The target was a bacterial DUF1292 domain-containing protein.

Target sequence: MDEDNIITLNDENGNEVEFEFLDLIPYRQNEYVVLLPIGDSDGQVVILQLKEIDDETEEYVGVENEFVLETVFALFKERNKDFFTFE

Starting antibody Fv, each chain numbered sequentially: VH: QVQLVQSGAEVKKPGASVKVSCKASGYDFTGYFIHWVRQAPGQGLEWMGYIFALTEDTKYNEKFRGKATMTSDTSASTAYMELSSLRSDDTAVYYCARTGFPLKPFDYWGQGTTVTVSS VL: DIVMTQSPSTLSASVGDRVTITCKASQDIRKYLAWYQQKPGKAPKLLISDVSNLYSGVPSRFSGSGSGTEFTLTISSLQPDDFATYFCQQSRRRRTTFGQGTKLEIK

This is the structural model for those sequences.
């Protein structure tokens, strides 16, 4: 695990959660990040939209559209098929 | 073996357009970002934007929105950048460069394309 | 934009000298910092990624250090091939930015 690829975000309850940054996927004019929770996770990735608020500030927001989630995950799998086992 | 080969130098009049090509070889073009970088005479490097070859999505530096248009042809492993409504201060060398993993630097660069806009 | 400021703008040195170039970022960029060498009429070449990782084929006299907002490139014993312009780059954001460059000249 490369500690330089660790980001910290807040969950829905305001708790800090650390993630490994796995990939960035541009799709339909948005940028999506694929993250893996650090610690006691079941190996499921989290996909968030990366929004630039200004030139120096970014925000990570949830993705509500299931078609977008499925498509971004498929693109992630194709880009990374040599590095991960997918179930 | 990774190589990015750009189209040749261009001399244009103000108001014209120019389209620069960047042909990639030696790797899977669809798995990588192609960035465009400008260097005006005697100046530093300025990022203009990227195209992600797999989805053909683009991101522009706002300074160049409306000036530059980035496209790609995946079947030809080639990225393009078109500059419109050319002015004399668009005179520069334009580079393409690639990255594969987010937050990594540009490991391979094209040789550069000099665009000269003379009044 | 994250502003990258290099110092000095020009550096005169002799073969065999130890030289150091500094790059400051306007905000914390952690380790997402690279160094490039550019010779007149040529594309930049990647020297160092992630602050201190030498790119393949780069001589070991080149080294990098720093974190957060302040970074250095060091050439331990300057060779004739090292006279060039050097740029730092932050890639902490997809809107990447470069330092203005440091021209290394023969004294």
């Amino acid at each position: 695990m490369d500690e330089d690829n660790i980001i910290t975000l807040n969950d829905e309850n305001g708790n800090e959660v650390e993630f490994e940054f796995l990939d960035l996927i541009p799709y339909r004019q948005n940028e999506y990040v694929v993250l893996l929770p650090i610690g006691d996770s079941d190996g499921q990735v989290v996909i968030l939209q990366l929004k630039e608020i200004d030139d120096e500030t970014e925000e990570y927001v949830g993705v509500e559209n299931e078609f977008v989630l499925e498509t971004v995950f498929a693109l992630f799998k194709e880009r990374n098929k040599d590095f991960f086992t997918f179930e | 073996q990774v190589q990015l080969v750009q189209s040749g130098a261009e001399v244009k009049k103000p108001g014209a357009s120019v389209k620069v090509s960047c042909k990639a070889s030696g790797y899977d073009f669809t798995g990588y970002f192609i960035h465009w970088v400008r260097q005006a005479p005697g100046q530093g490097l300025e990022w203009m934007g990227y195209i992600f070859a797999l989805t053909e999505d683009t991101k522009y530096n706002e300074k160049f929105r409306g000036k530059a248009t980035m496209t790609s042809d995946t079947s030809a492993s080639t990225a393009y950048m078109e500059l419109s409504s050319l002015r004399s201060d668009d005179t520069a060398v334009y580079y393409c460069a690639r990255t594969g993993f987010p937050l990594k630097p540009f490991d391979y660069w094209g040789q550069g394309t000099t665009v000269t806009v003379s009044s | 934009d994250i502003v990258m400021t290099q110092s000095p703008s020009t550096l005169s040195a002799s073969v065999g000298d130890r030289v150091t170039i500094t790059c400051k970022a306007s905000q914390d960029i952690r380790k997402y910092l690279a160094w490039y060498q550019q010779k007149p009429g040529k594309a930049p070449k990647l020297l160092i990624s992630d602050v201190s990782n030498l790119y393949s084929g780069v001589p070991s006299r080149f080294s990098g250090s720093g974190s957060g907002t302040e970074f250095t490139l060091t050439i331990s014993s300057l060779q004739p091939d090292d006279f060039a312009t050097y740029f730092c780059q932050q890639s902490r954001r997809r809107r990447t930015t470069f330092g203005q460059g440091t021209k290394l000249e023969i004294k």

All structures and binding outcomes here were computed predictions, not measurements.

The first mutant changed heavy-chain Phe33 to Met and light-chain Arg30 to Gln. Phe33 had rested against target Leu24 and Pro26, while Arg30 had hydrogen-bonded to the backbone of target Asp4 and Ile6. The pair was predicted to weaken binding and was dropped. Met33 reached only Pro26, Gln30 found no stable partner, and light-chain Tyr32 lost its bond to target Asp4. Either substitution could have been responsible.

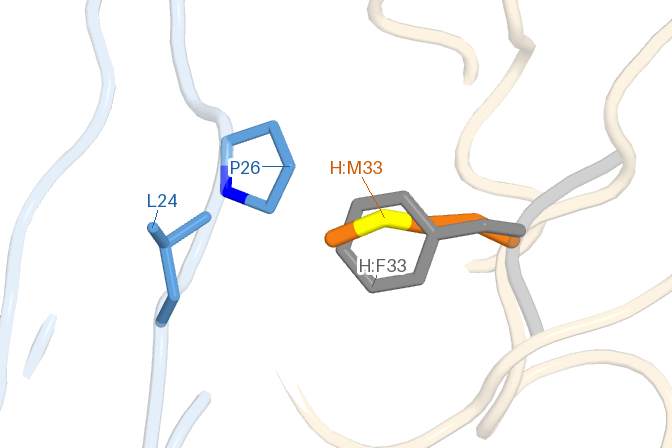
Heavy-chain Phe33 (gray) to Met (orange), with target Leu24 and Pro26 (blue). Only one of the repeated predictions is pictured each time, with dashes for its possible hydrogen bonds; the discussion ignores those that don't recur across predictions.

Next, heavy-chain Lys59 to Ser was paired with light-chain Arg93 to Trp. Lys59 had formed salt bridges with target Glu31 and Glu52, and Arg93 with target Glu58. Predicted binding weakened greatly, and the antibody could not be placed reliably. Removing two positive charges facing an acidic surface was a plausible cause.

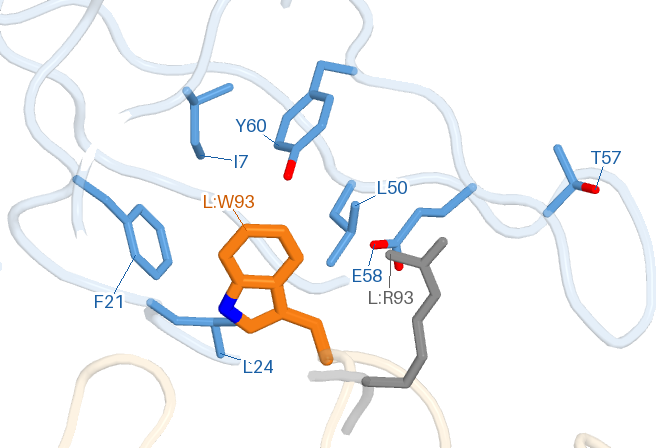
Light-chain Arg93 to Trp, with target Leu50, Thr57, Glu58 and Tyr60.

Heavy-chain Phe33 to Lys and Leu54 to Pro replaced the ring on target Leu24 and Pro26 and the side chain on target Leu75. This mutant was predicted to weaken binding severely. No trustworthy arrangement emerged, perhaps because lysine put a charge against nonpolar residues or proline distorted the loop.

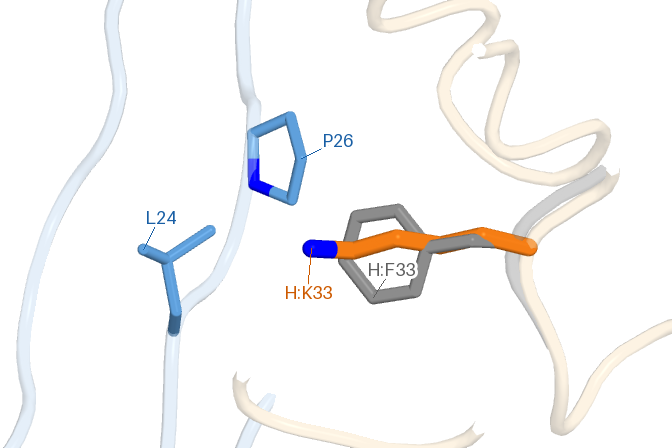
Heavy-chain Phe33 to Lys, laid onto the earlier design's pose, with target Leu24 and Pro26.

Heavy-chain Lys59 to Ile altered the partner of target Glu31 and Glu52 on its own. Modelled binding weakened. Isoleucine lay against target Gln29 and Glu31 but could not form salt bridges, and new light-chain contacts apparently did not compensate.

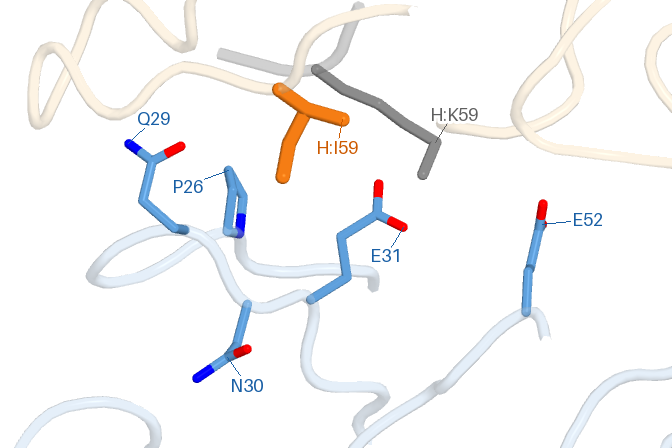
Heavy-chain Lys59 to Ile, with target Gln29, Glu31 and Glu52.

Heavy-chain Asp57 to Val changed a CDR-H2 residue that had touched target Pro26 and Tyr27 and hydrogen-bonded to the backbone of target Arg28. The substitution was predicted to weaken binding sharply. Valine kept the packing but not the hydrogen bond, suggesting that a polar group helped anchor this loop.

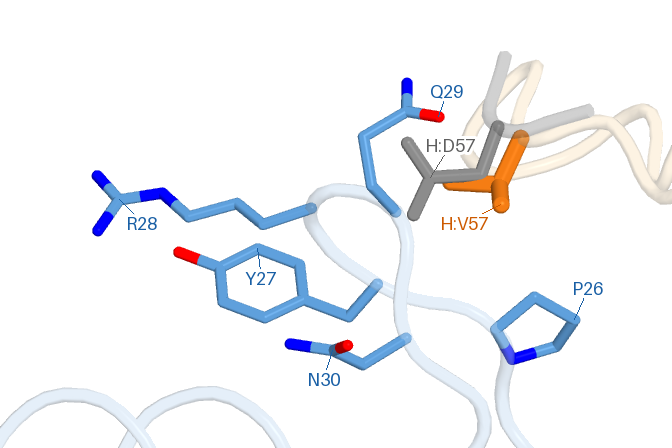
Heavy-chain Asp57 to Val, with target Pro26, Tyr27 and Arg28.

In CDR-L3, light-chain Arg93 to Lys replaced a residue that had bonded to the backbone of target Glu56 and paired with target Glu58. Predicted binding was essentially unchanged, so arginine stayed. Lysine kept only the backbone bond, implying that this salt bridge was dispensable, at least while the positive charge remained.

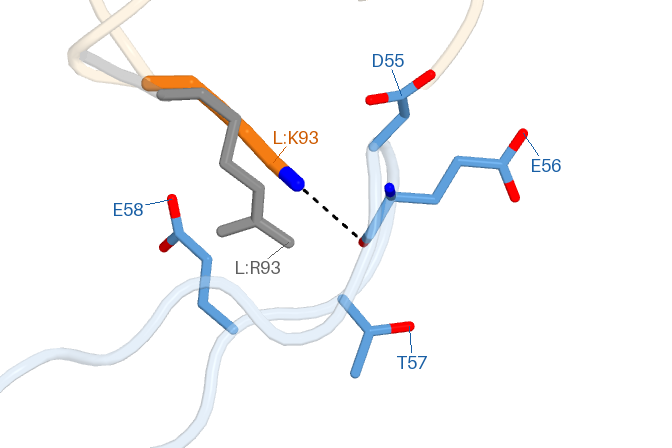
Light-chain Arg93 to Lys, with target Glu56 and Glu58.

Light-chain Arg94 to Tyr came next. Arg94 had lain against target Leu24 and Leu50 and formed salt bridges with target Glu31 and Glu58. The prediction was for much weaker binding. The antibody's placement was uncertain, but a rigid ring may have fitted poorly where a flexible chain had been.

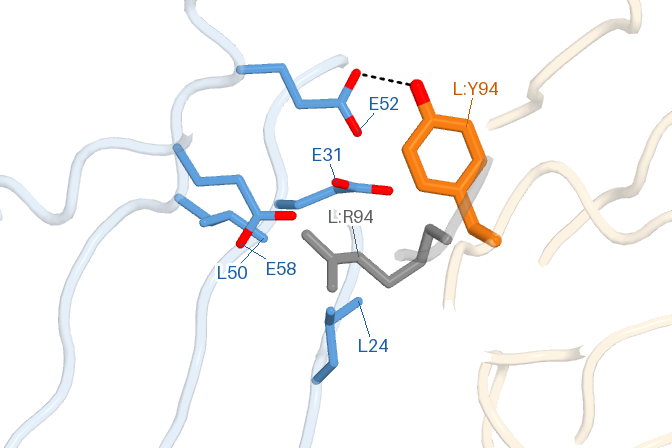
Light-chain Arg94 to Tyr, with target Leu24, Glu31, Leu50 and Glu58.

Light-chain Arg94 to Trp put a larger ring among the same target leucines and glutamates. It too was predicted to weaken binding greatly. Again no dependable complex emerged, consistent with bulk being hard to accommodate here.

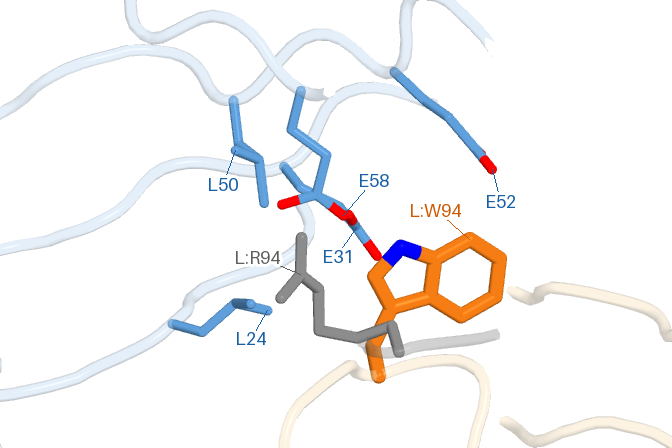
Light-chain Arg94 to Trp, with target Leu24, Glu31, Leu50 and Glu58.

Another mutant combined light-chain Arg94 to Tyr with light-chain Arg95 to Tyr, where Arg95 had formed a salt bridge with target Asp55. Against the best design so far, still the starting one, predicted binding weakened, though less than with Tyr94 alone. Tyr94 now nestled against target Phe21, Leu24, Leu50 and Glu58 and hydrogen-bonded to target Tyr60, while Tyr95 only grazed the surface. A ring could therefore fit in this setting, but its contacts apparently did not offset what the two arginines had provided.

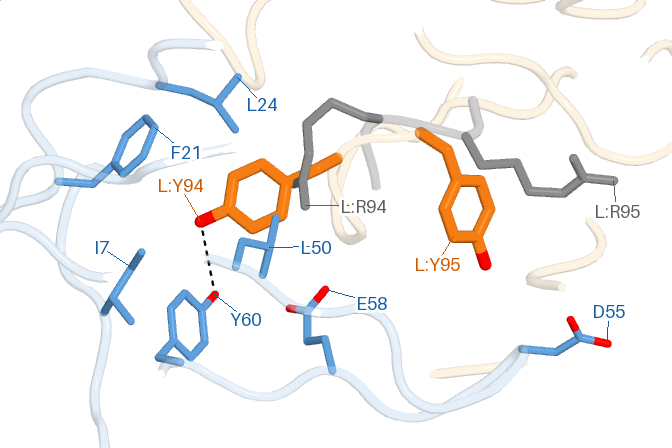
Light-chain Arg94 to Tyr and Arg95 to Tyr, with target Phe21, Leu24, Asp55 and Tyr60.

Heavy-chain Asp57 to Trp and light-chain Arg30 to Tyr changed two residues that had bonded to the target backbone, the former at Arg28 and the latter at Asp4 and Ile6. Together they were predicted to weaken binding drastically. With no reliable structure, crowding and lost hydrogen bonds remained only possible explanations.

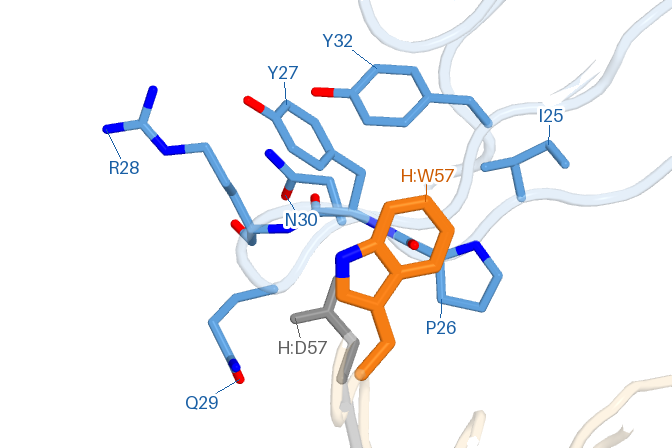
Heavy-chain Asp57 to Trp, laid onto the earlier design's pose, with target Pro26, Tyr27 and Arg28.

Heavy-chain Asp57 to Asn and Leu103 to Phe altered the partners of target Arg28 and Phe21, respectively. Computed binding weakened. Both new residues kept the old contacts, which left the result unexplained locally. Elsewhere, heavy-chain Lys59 lost its salt bridge to target Glu31 and light-chain Asp50 approached the like-charged target Asp4, either of which might have contributed.

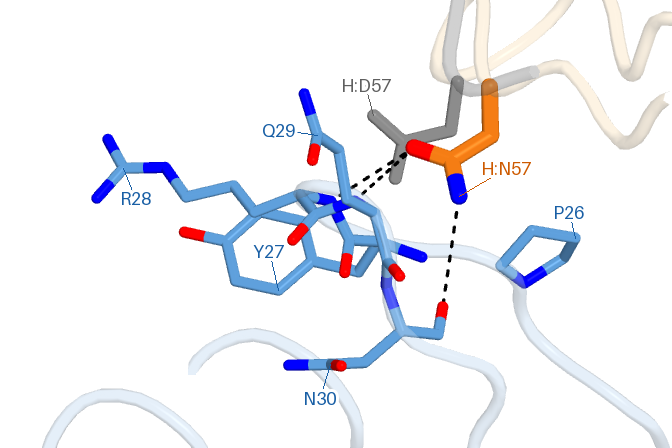
Heavy-chain Asp57 to Asn, with target Pro26, Tyr27 and Arg28.

In CDR-H3, heavy-chain Phe101 to Leu replaced a ring that had touched target Leu22. This made little difference to predicted binding and was not kept. Leucine merely brushed target Arg79, so the ring's contact probably contributed little.

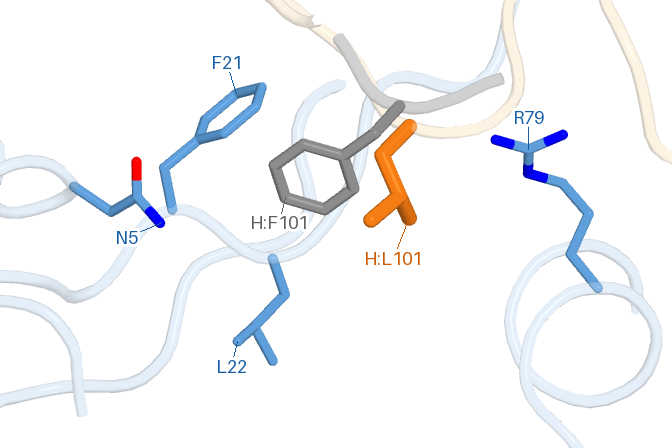
Heavy-chain Phe101 to Leu, with target Leu22 and Arg79.

Heavy-chain Tyr50 to Asn changed a residue that had leaned on target Pro26 and hydrogen-bonded to target Glu31. A large weakening of binding was predicted. Asparagine made no lasting contact with the target, probably because it was too short to serve either role.

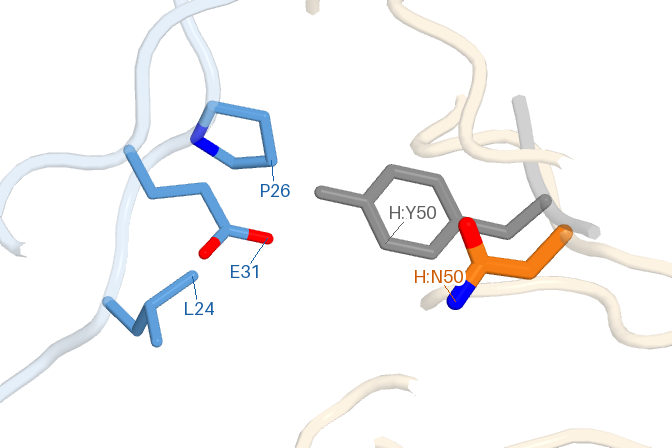
Heavy-chain Tyr50 to Asn, with target Leu24, Pro26 and Glu31.

Heavy-chain Gly31 to Asp was tried with light-chain Lys31 to Asn. The glycine backbone had bonded to target Arg79, and the lysine had touched target Asp4. Predicted binding stayed about level, and the starting design was retained. Aspartate preserved the backbone bond, which needed no particular side chain. Asparagine added a hydrogen bond to Asp4, while heavy-chain Thr55 lost contact with target Leu75, so small effects may have cancelled.

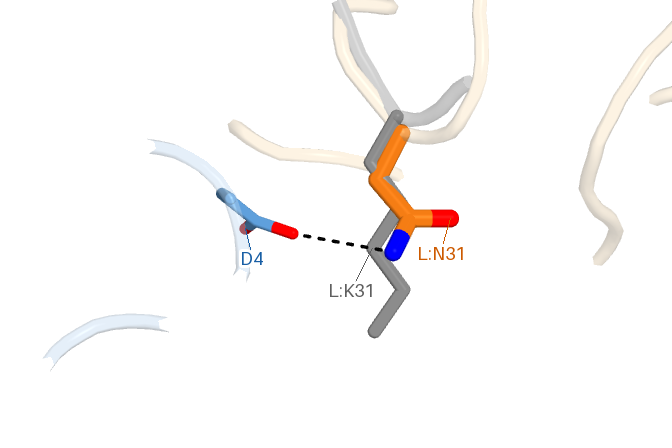
Light-chain Lys31 to Asn, with target Asp4.

Heavy-chain Leu54 to Met changed a residue that had rested on Leu75 in a target helix. It was predicted to strengthen binding, and the mutant became the best design so far. Methionine kept that contact and also reached target Glu78 and Arg79. Its longer, flexible chain probably covered more of the helix than branched leucine could.

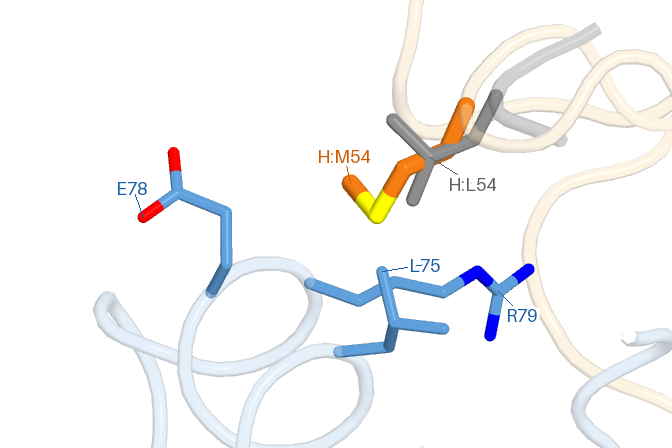
Heavy-chain Leu54 to Met, with target Leu75, Glu78 and Arg79.

On that background came light-chain Lys31 to Asn and Arg94 to Thr. Here Lys31 had touched target Asp4 and paired with target Asp2, while Arg94 had contacted target Leu24 and Leu50 and formed salt bridges with target Glu31, Glu52 and Glu58. Predicted binding strengthened, and both substitutions were carried forward. Asn31 hydrogen-bonded to Asp4, and Thr94 sat against Leu24 and hydrogen-bonded to Glu31. Heavy-chain Phe101 also gained contact with target Phe21. Compact polar residues may have fitted well enough to outweigh the lost salt bridges, but neither substitution was tested alone.

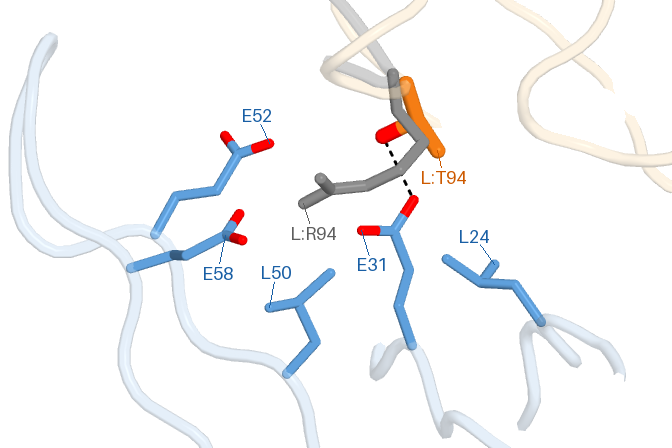
Light-chain Arg94 to Thr, with target Leu24, Glu31, Glu52 and Glu58.

Heavy-chain Gly31 to Lys and Phe101 to Leu were then added. Gly31 had bonded through its backbone to target Arg79, and Phe101 had touched target Phe21 and Leu22. Binding was predicted to remain similar to that of the best design so far, and neither was kept. Lysine retained the backbone bond and lay along Arg79, whereas leucine had no consistent partner. Both positions again appeared tolerant.

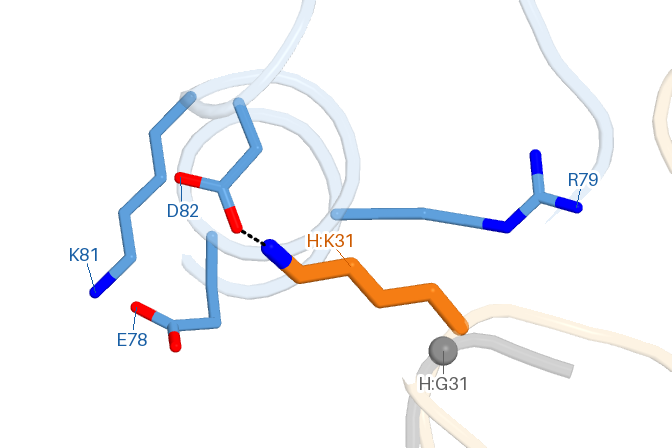
Heavy-chain Gly31 to Lys, with target Glu78, Arg79 and Asp82.

The best design overall carried heavy-chain Leu54 to Met, light-chain Lys31 to Asn and light-chain Arg94 to Thr. It was predicted to bind more strongly than the start, with moderate confidence in the modelled interface.

Final sequence: VH: QVQLVQSGAEVKKPGASVKVSCKASGYDFTGYFIHWVRQAPGQGLEWMGYIFAMTEDTKYNEKFRGKATMTSDTSASTAYMELSSLRSDDTAVYYCARTGFPLKPFDYWGQGTTVTVSS VL: DIVMTQSPSTLSASVGDRVTITCKASQDIRNYLAWYQQKPGKAPKLLISDVSNLYSGVPSRFSGSGSGTEFTLTISSLQPDDFATYFCQQSRRTRTTFGQGTKLEIK

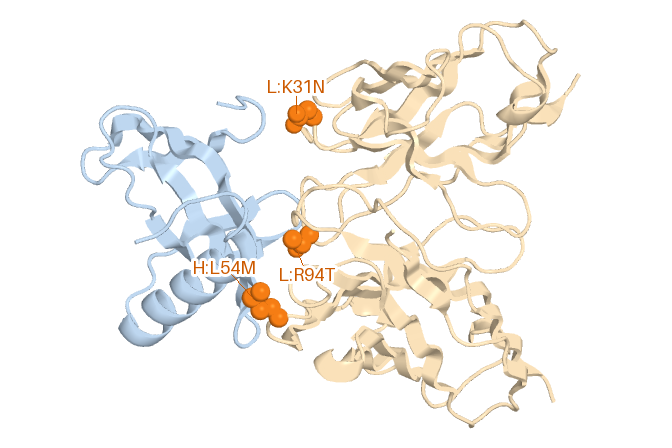
The final complex, with the target pale blue, the antibody pale orange and the substituted side chains as orange spheres.

The predictions favored a heavy chain that gripped the target from Pro26 to Glu31, with aromatic Tyr50 for packing and hydrogen bonding, Asp57 bonding to the target backbone, and positive Lys59 facing target Glu31 and Glu52. They also favored a long, flexible, nonpolar residue at heavy-chain position 54 against the target helix. Keeping heavy-chain Phe33 and light-chain Arg30 and Arg95 looked prudent, although each was changed only alongside another residue. In the light chain, position 93 accepted either arginine or lysine, and compact polar residues at 31 and 94 were favored together. Heavy-chain positions 31 and 101 allowed some variation. The changes to avoid were aromatic rings at light-chain 94, a short side chain at heavy-chain 50, and nonpolar replacements at heavy-chain 57 and 59.